# Tuning a helical minibinder against a GerMN domain-containing protein

The starting design is a 72-residue minibinder that lays its second and third helices against a GerMN domain-containing protein from an Actinomycetes bacterium. All structures and binding effects here are model predictions, and experiments might show something different.

Target sequence: MLVLSGCSFAANITTMKPYAPSDGVRAEVGGVHAQNLLIVIPEEGDEAALIGSLTNETDAPVGVELTQVEGGASASVRVDANSTVRLGTDHERTLAVAVDSVRAGGLAEVRVAVTGADAVTVIVPVVDGTLPEYRDLF

Starting binder: SRRNERRIEELRREARQLLRYIGGRMPHDRRMLEGNLEALQEVLENPDELSEQKIDVLKMMIRRNRERILAQ

Structure prediction before any mutation:
């Protein structure tokens, strides 16, 4: 019996909706995929926020601890099984850091620890929140 | 490393080119983008603190800034 394993999906792998350009980075820790991680400095206020999304691809809920390596700020976020959390939107918690501990155009180190897995340190960009893409977050 | 030094020098060149491009326009329209690029230049001037992961992120940031500038 002949089984054809082809490249028939290569042309259809393109996204079903357009991606806007993104400033953030990706990371994988345990069964959690972090996407589009970046820190946004608000136009006003004294706290900048880590934004992006965390997707738990496992069948159990997990805790994710987010830590600013050089500033000591931290936050805990729970992600249900097979679910995605959008950091810093609506009622979701996220890592908040002092605005004077980061610089727009610079980098920050964020430790991502998932319950039951090793932690990783992710280098994230820091952007100005007055950019059109981020104005609605504040 | 020598590969990282070449990458850093390339990024420095790109940031300078973008700043010269902005400098030919009304500064108030591009003040935020100039600030971002100036901060990137400051980070690039301290190469001993730049790992390969940091260099990768800086490259992405410069690309995004270029895209914003050229879309104006």

Binder helix 3 runs across a nonpolar patch on the target's strands (Val25, Leu107, Ile123 and Pro125) and brings two arginines up to the target's acidic Asp23 and Glu133. Helix 2 lies alongside, over target Arg103, Gly105 and the stretch from Asp128 to Leu131. Mutations are always in the binder, and each variant is compared with the parent, the best design up to that point.

## The flanks at target Arg103 and Ile123

The first variant, p.Ala39Arg, is expected to be a much weaker binder. The parent's Ala39 rests against target Arg103 and Gly105, whereas the variant has no reliably modelled binding mode. Putting a positive charge beside the target's own arginine is a plausible cause.

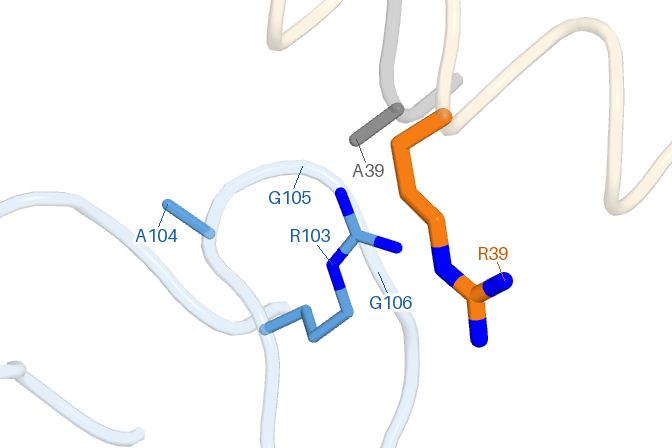
Position 39 in p.Ala39Arg near target Arg103 and Gly105, with the old side chain gray, the new one orange and target residues blue. Dashes in these pictures mark polar contacts in a single prediction; the text follows the consensus of the predictions, so the two can differ.

With p.Gln53Glu, the design ranks far lower. Gln53 leans on target Ile123, and the glutamate version cannot be placed with confidence. The two side chains are nearly the same shape, so the likely cost is holding a charge against a nonpolar surface.

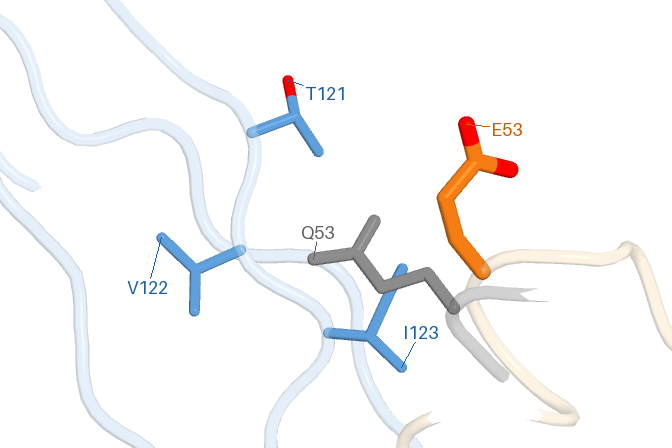
The p.Gln53Glu site with target Thr121, Val122 and Ile123.

## Helix 2 and its partners on helix 3

Combining p.Met32Asn + p.Leu40Ile is expected to reduce affinity sharply. In the parent, Met32 reaches target Asp128, Thr130 and Leu131, while Leu40 touches target Gly105. The variant's placement is uncertain. Short, polar asparagine probably cannot cover what methionine does, though the branched isoleucine may also contribute.

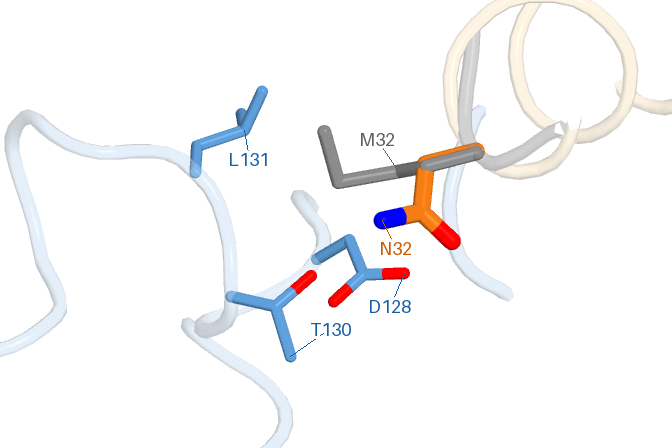
The p.Met32Asn change beside target Asp128, Thr130 and Leu131, with the variant overlaid on the parent's pose.

The pair p.Met32Asn + p.Glu42Arg also ranks far below the parent. Besides shortening residue 32, it removes the acid that forms a salt bridge with target Arg103 and substitutes a like charge. No dependable complex emerges, and either mutation could be responsible.

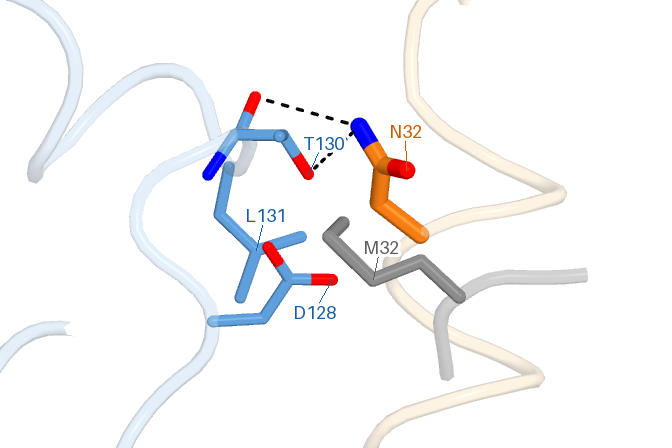
Target Asp128, Thr130 and Leu131 around p.Met32Asn.

For p.Leu40Val + p.Glu67Pro, the expectation is a much weaker binder. Valine has less reach than the leucine touching target Gly105. Glu67 has no lasting target contact, but proline lacks the backbone NH that a helix needs and could distort helix 3. With the binding mode unresolved, both explanations remain inferences.

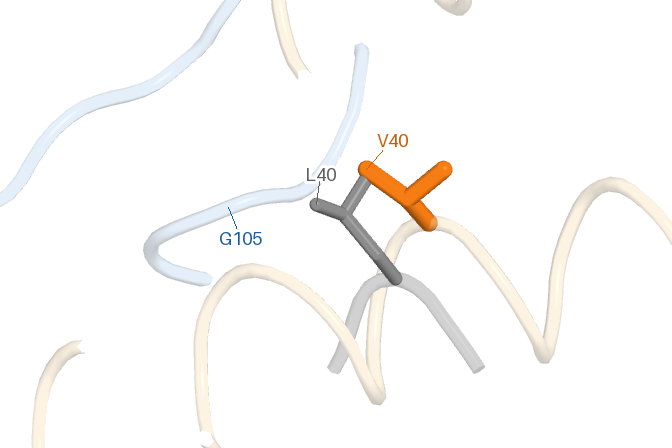
The p.Leu40Val site and target Gly105.

Next, p.Glu42Arg + p.Val57Ile is expected to reduce affinity. The acid facing target Arg103 is again gone, and a methyl group is added where Val57 already nestles among target Val25, Leu107, Ile123 and Pro125. The variant has no trustworthy placement, so repulsion and crowding cannot be told apart.

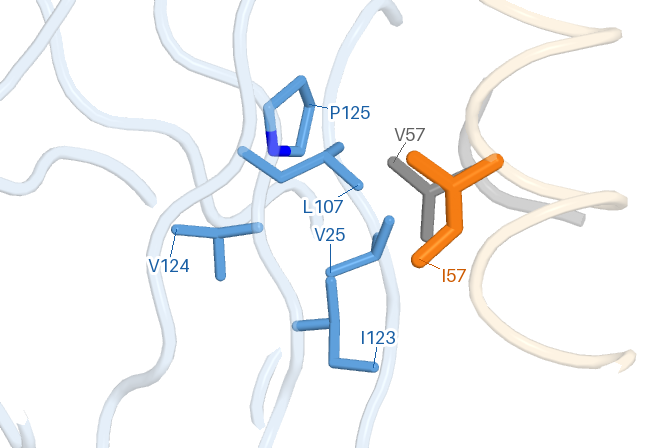
The p.Val57Ile change among target Val25, Leu107, Ile123 and Pro125.

## Helix 3, from target Leu107 to Asp23

The variant p.Lys54Gln + p.Leu58Ala ranks far lower. Lys54 lays its hydrocarbon stem on target Leu107 and Ile123 and pairs its charge with target Glu109, while Leu58 also covers Leu107. Removing both the charge and some nonpolar surface may be why the model no longer settles on a complex.

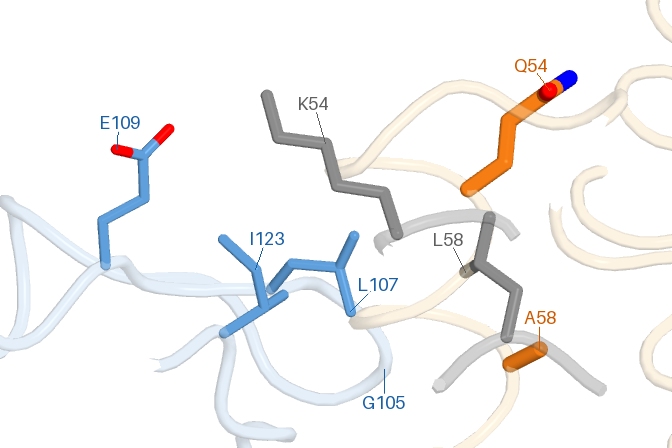
The p.Lys54Gln + p.Leu58Ala variant overlaid on the parent's pose, near target Leu107, Glu109 and Ile123.

On its own, p.Arg64Leu is expected to reduce affinity greatly. Arg64 lies along target Pro21, Ser22 and Asp23, forming salt bridges with Asp23 and Glu133. Leucine offers those acids no partner, which probably explains the lack of a convincing docked structure.

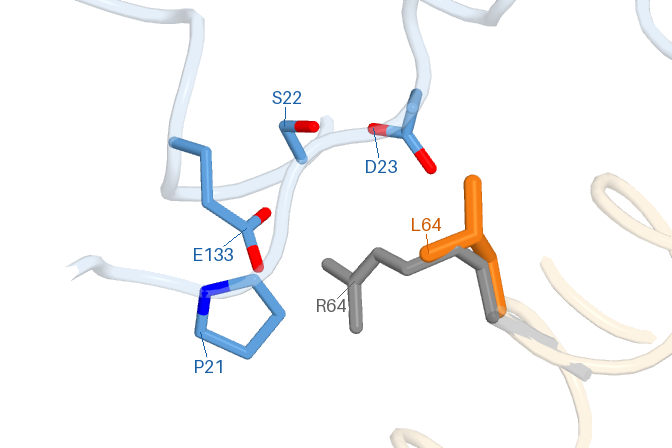
The p.Arg64Leu change by target Pro21, Ser22, Asp23 and Glu133, overlaid on the parent's pose.

The double mutant p.Met61Leu + p.Arg64Leu is likewise expected to be a far weaker binder. Met61 normally lies over target Gly105, Gly106 and Pro125, and this variant's position is again uncertain. Since p.Arg64Leu alone causes a large drop, we learn little about leucine at 61.

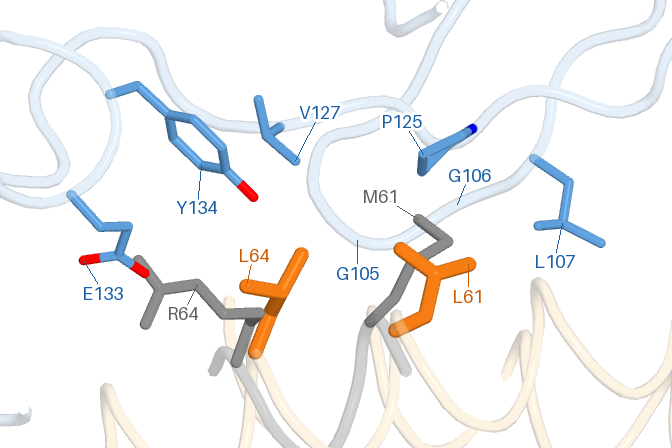
A view of p.Met61Leu + p.Arg64Leu with target Gly105, Gly106, Pro125 and Glu133.

Another single change, p.Arg64Gln, ranks far lower too. Glutamine can donate hydrogen bonds, but it is shorter and neutral, and it yields no reliable complex. Together with the leucine result, this suggests that target Asp23 and Glu133 need arginine's charge, its reach, or both.

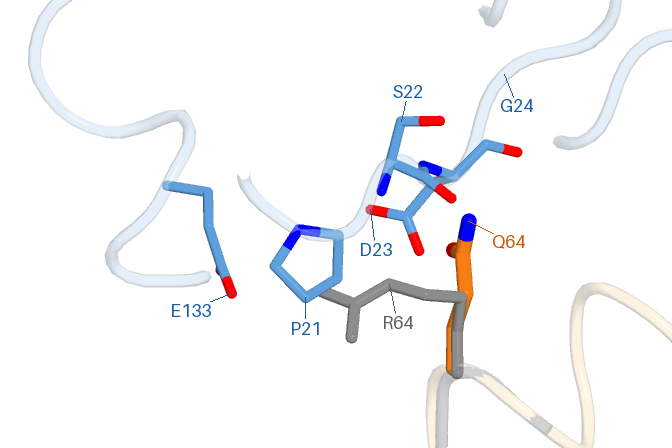
Target Ser22, Asp23 and Glu133 near p.Arg64Gln, with the variant superimposed on the parent's pose.

Introducing p.Met61Tyr is expected to reduce affinity substantially. Flexible methionine can mould itself to the surface formed by target Gly105, Gly106 and Pro125. A rigid ring with a hydroxyl may not fit that space, although the modelled pose is too uncertain to establish a clash.

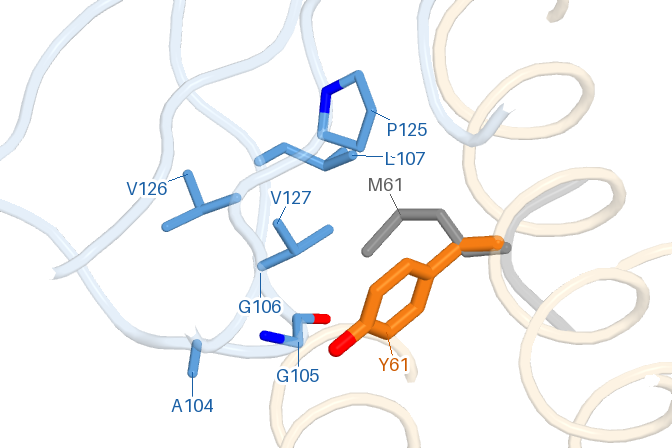
The p.Met61Tyr change against target Gly105, Gly106 and Pro125, overlaid on the parent's pose.

## Around the rim of the nonpolar patch

With p.Leu33Tyr + p.Gln53Tyr, the design is expected to be a much weaker binder. Leu33 has no consistent target contact, so a ring there might disturb the binder's own packing, while Tyr53 might sit poorly where glutamine meets target Ile123. The variant gives no dependable contacts to decide between these ideas.

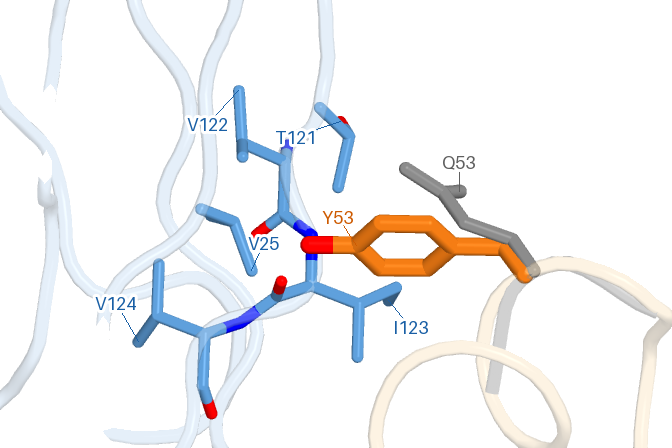
The p.Gln53Tyr site near target Val25 and Ile123, with the variant placed on the parent's pose.

The combination p.Met32Asn + p.Arg68Lys ranks far below the parent, and its binding mode is unresolved. Arg68 bridges target Asp23 and Glu133 and touches Leu131. Lysine keeps the charge but lacks arginine's broad hydrogen-bonding tip. Every variant carrying Asn32 drops heavily, however, so lysine may not be the cause.

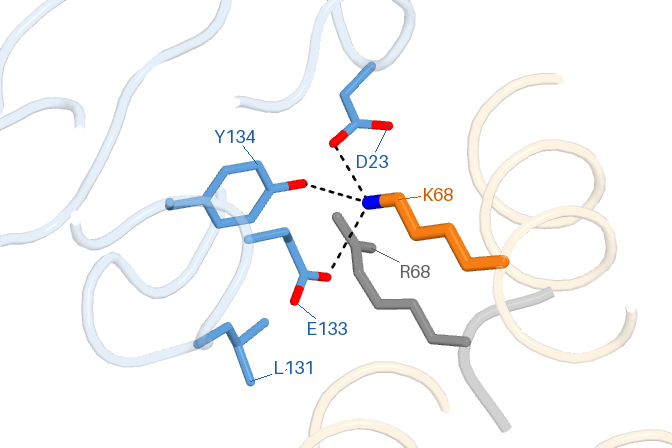
The p.Arg68Lys change with target Asp23, Leu131 and Glu133.

A large reduction in affinity is expected from p.Lys54Phe + p.Met60Phe. Phe54 cannot form lysine's salt bridge with target Glu109. Phe60 puts a stiff, nonpolar ring where methionine follows target Asp23, Gly24, Val25 and Pro125. Either might account for the absence of a well-defined complex.

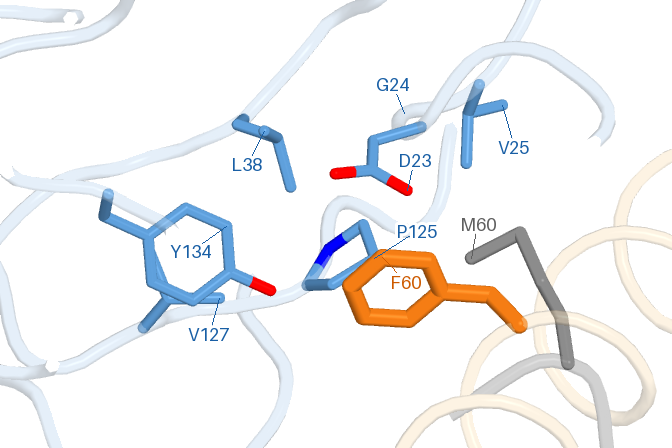
The p.Met60Phe site beside target Asp23, Gly24, Val25 and Pro125.

## The target's glycine strand and neighbouring loops

The variant p.Asn36His + p.Ala39Trp is expected to be a much stronger binder. Asn36 only grazes the target, whereas His36 rests on target Gly105 and hydrogen bonds to its backbone. Residue 39 moves from target Arg103 and Gly105 to Gly106 and Leu107. Glycine leaves the backbone exposed, which plausibly suits a broad, flat indole, and the ring brings no charge to oppose Arg103.

The interface also shifts. Binder His28 gains a hydrogen bond to target Thr130 and Met32 reaches target Ala104, while binder Leu40, Leu58 and Met60 lose their respective contacts with Gly105, Leu107 and Pro125. This comparison cannot divide the credit between the mutations, and both enter the new parent.

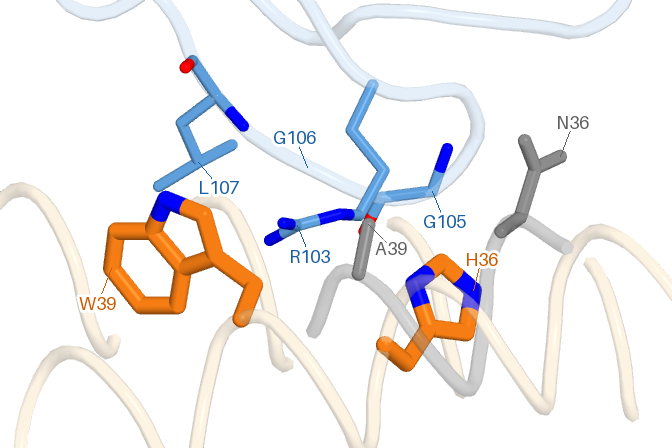
The p.Asn36His + p.Ala39Trp changes along target Arg103, Gly105, Gly106 and Leu107, with the old binder overlaid on the new pose.

Adding p.Asp29Tyr + p.Met60Arg is expected to enhance affinity greatly. Asp29 scarcely reaches target Leu131, but tyrosine covers Leu131 and Pro132 and hydrogen bonds to Glu133. That also removes a negative charge from an acidic neighbourhood.

Met60, only loosely engaged in this parent, gives way to an arginine that lies against target Asp23 and hydrogen bonds to the backbone of Ser22, Asp23 and Gly24. Arginine's spread of donors is a good chemical match for a loop's exposed carbonyls. Meanwhile, binder His28 trades target Thr130 for Pro132. Either mutation or both may drive the gain, and the pair carries forward.

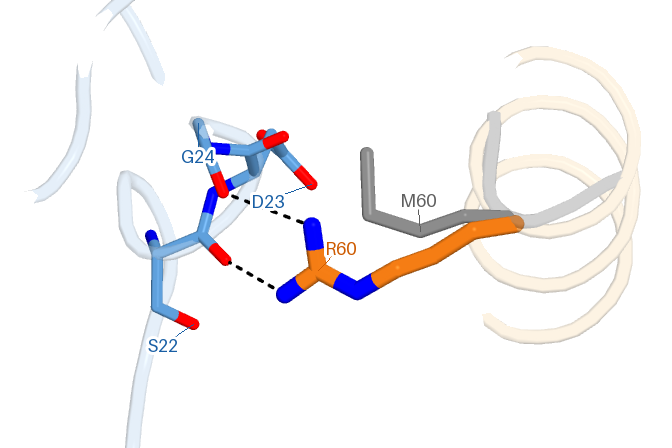
The p.Met60Arg change at target Ser22, Asp23 and Gly24, with the old binder superimposed on the new pose.

From that parent, p.Tyr29Gln + p.Arg60Met ranks lower. Gln29 just brushes target Leu131, without tyrosine's ring contact or its bond to Glu133. Met60 touches target Val25 but cannot replace the backbone hydrogen bonds. Binder His28 returns to target Thr130 and Arg31 meets target Asp128, apparently without making up the difference. The parent keeps Tyr29 and Arg60, whose separate contributions remain unknown.

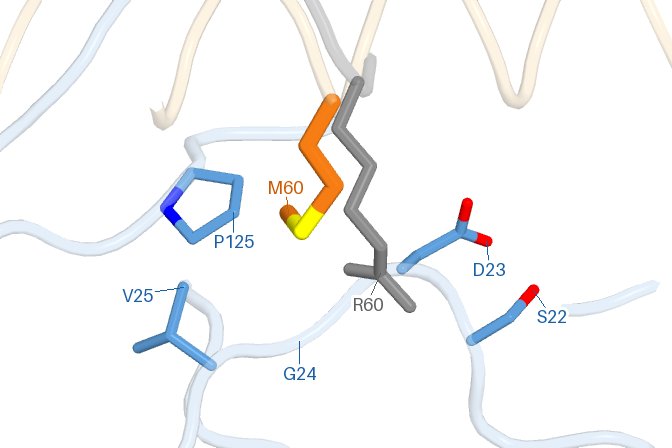
The p.Arg60Met site with target Ser22, Asp23, Gly24 and Val25.

Changing to p.Met32His + p.Leu70Gln is expected to give a weaker binder. His32 keeps methionine's contacts with target Val127, Asp128 and Leu131 but loses Ala104 and Gly105. Elsewhere, binder Arg60 lets go of target Asp23, His28 slips from Pro132 to Thr130, and Trp39 picks up Arg103 and Gly105. Neither residue at 70 holds onto the target, so a poorer fit at 32 is the likelier cause, though it is not isolated. The parent stays.

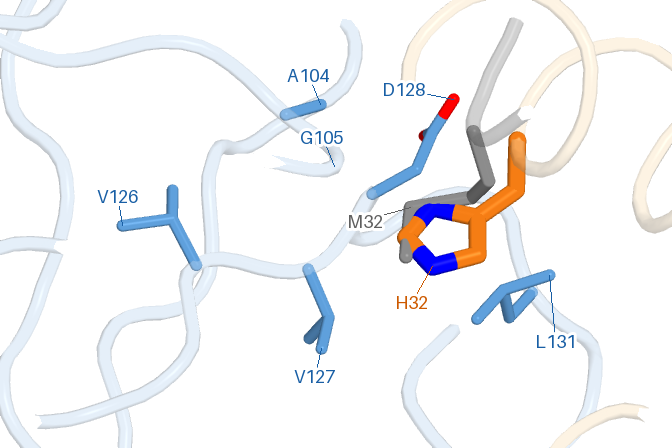
The p.Met32His change among target Ala104, Gly105, Val127, Asp128 and Leu131.

The reversion p.His36Asn is expected to enhance affinity, and it becomes the parent. Histidine lies against target Gly105 and bonds to its backbone. Asparagine retains a hydrogen bond to that backbone, and the two main chains now bond directly as well, perhaps because the smaller side chain permits a closer approach. Histidine is therefore dispensable here, which points to Trp39 as the likelier source of their earlier joint gain.

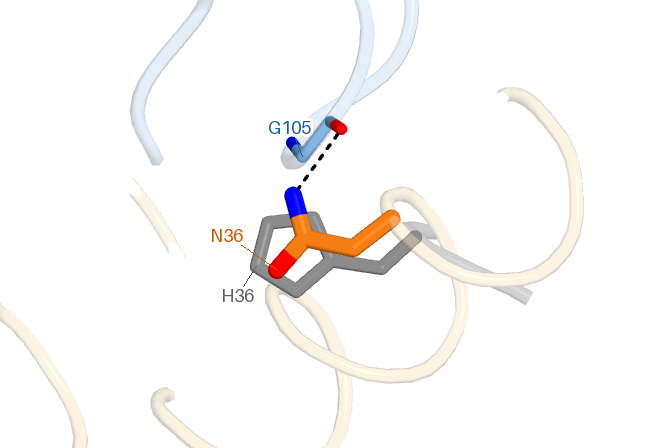
The p.His36Asn site next to target Gly105.

## The whole interface

The best design is this last variant, which differs from the start by p.Asp29Tyr + p.Ala39Trp + p.Met60Arg. It ranks far higher than the starting design, and its interface is predicted with confidence.

Final binder: SRRNERRIEELRREARQLLRYIGGRMPHYRRMLEGNLEWLQEVLENPDELSEQKIDVLKRMIRRNRERILAQ

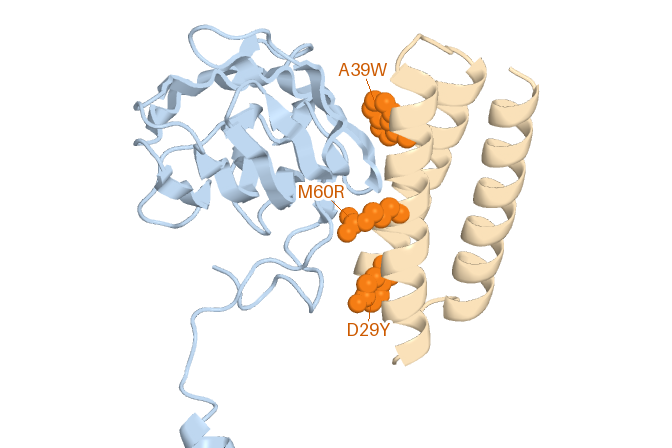
The final complex, with the target pale blue, the binder pale orange and side chains that differ from the start as orange spheres.

At the centre, the predictions favor close nonpolar coverage of the target's strands. Binder Trp39 lies on target Gly106 and Leu107, Val57 and Leu58 help cover Leu107, and Met61 fits over Gly105 and Pro125. Flexible Met32 spans the surface from target Ala104 to Leu131. Compact Asn36 bonds to the target's Gly105 backbone, and neutral Gln53 to that of Ile123.

Around that centre, they favor long, basic side chains facing the target's acids: Arg64 and Arg68 at Asp23, Arg68 also at Glu133, Lys54 at Glu109, and Arg31 at Asp128. Binder Arg60 engages the backbone from target Ser22 to Gly24, and Tyr29 combines ring contact on Leu131 with a hydrogen bond to Glu133, though those two are only tested together. Target Arg103 pairs with an acid, binder Glu38 in the final model. Binder Asp48 remains near the like-charged target Glu109, and no variant tests that position.

The clearest things to avoid, going by single mutations, are arginine at 39, glutamate at 53, tyrosine at 61, and leucine or glutamine at 64. Paired mutations also argue, less directly, against polar replacements for Met32 and against removing the charge at 54. Overall, the predictions favor aromatic rings on the target's open surfaces, flexible nonpolar side chains where the fit looks close, and hydrogen-bond donors that reach its exposed backbone.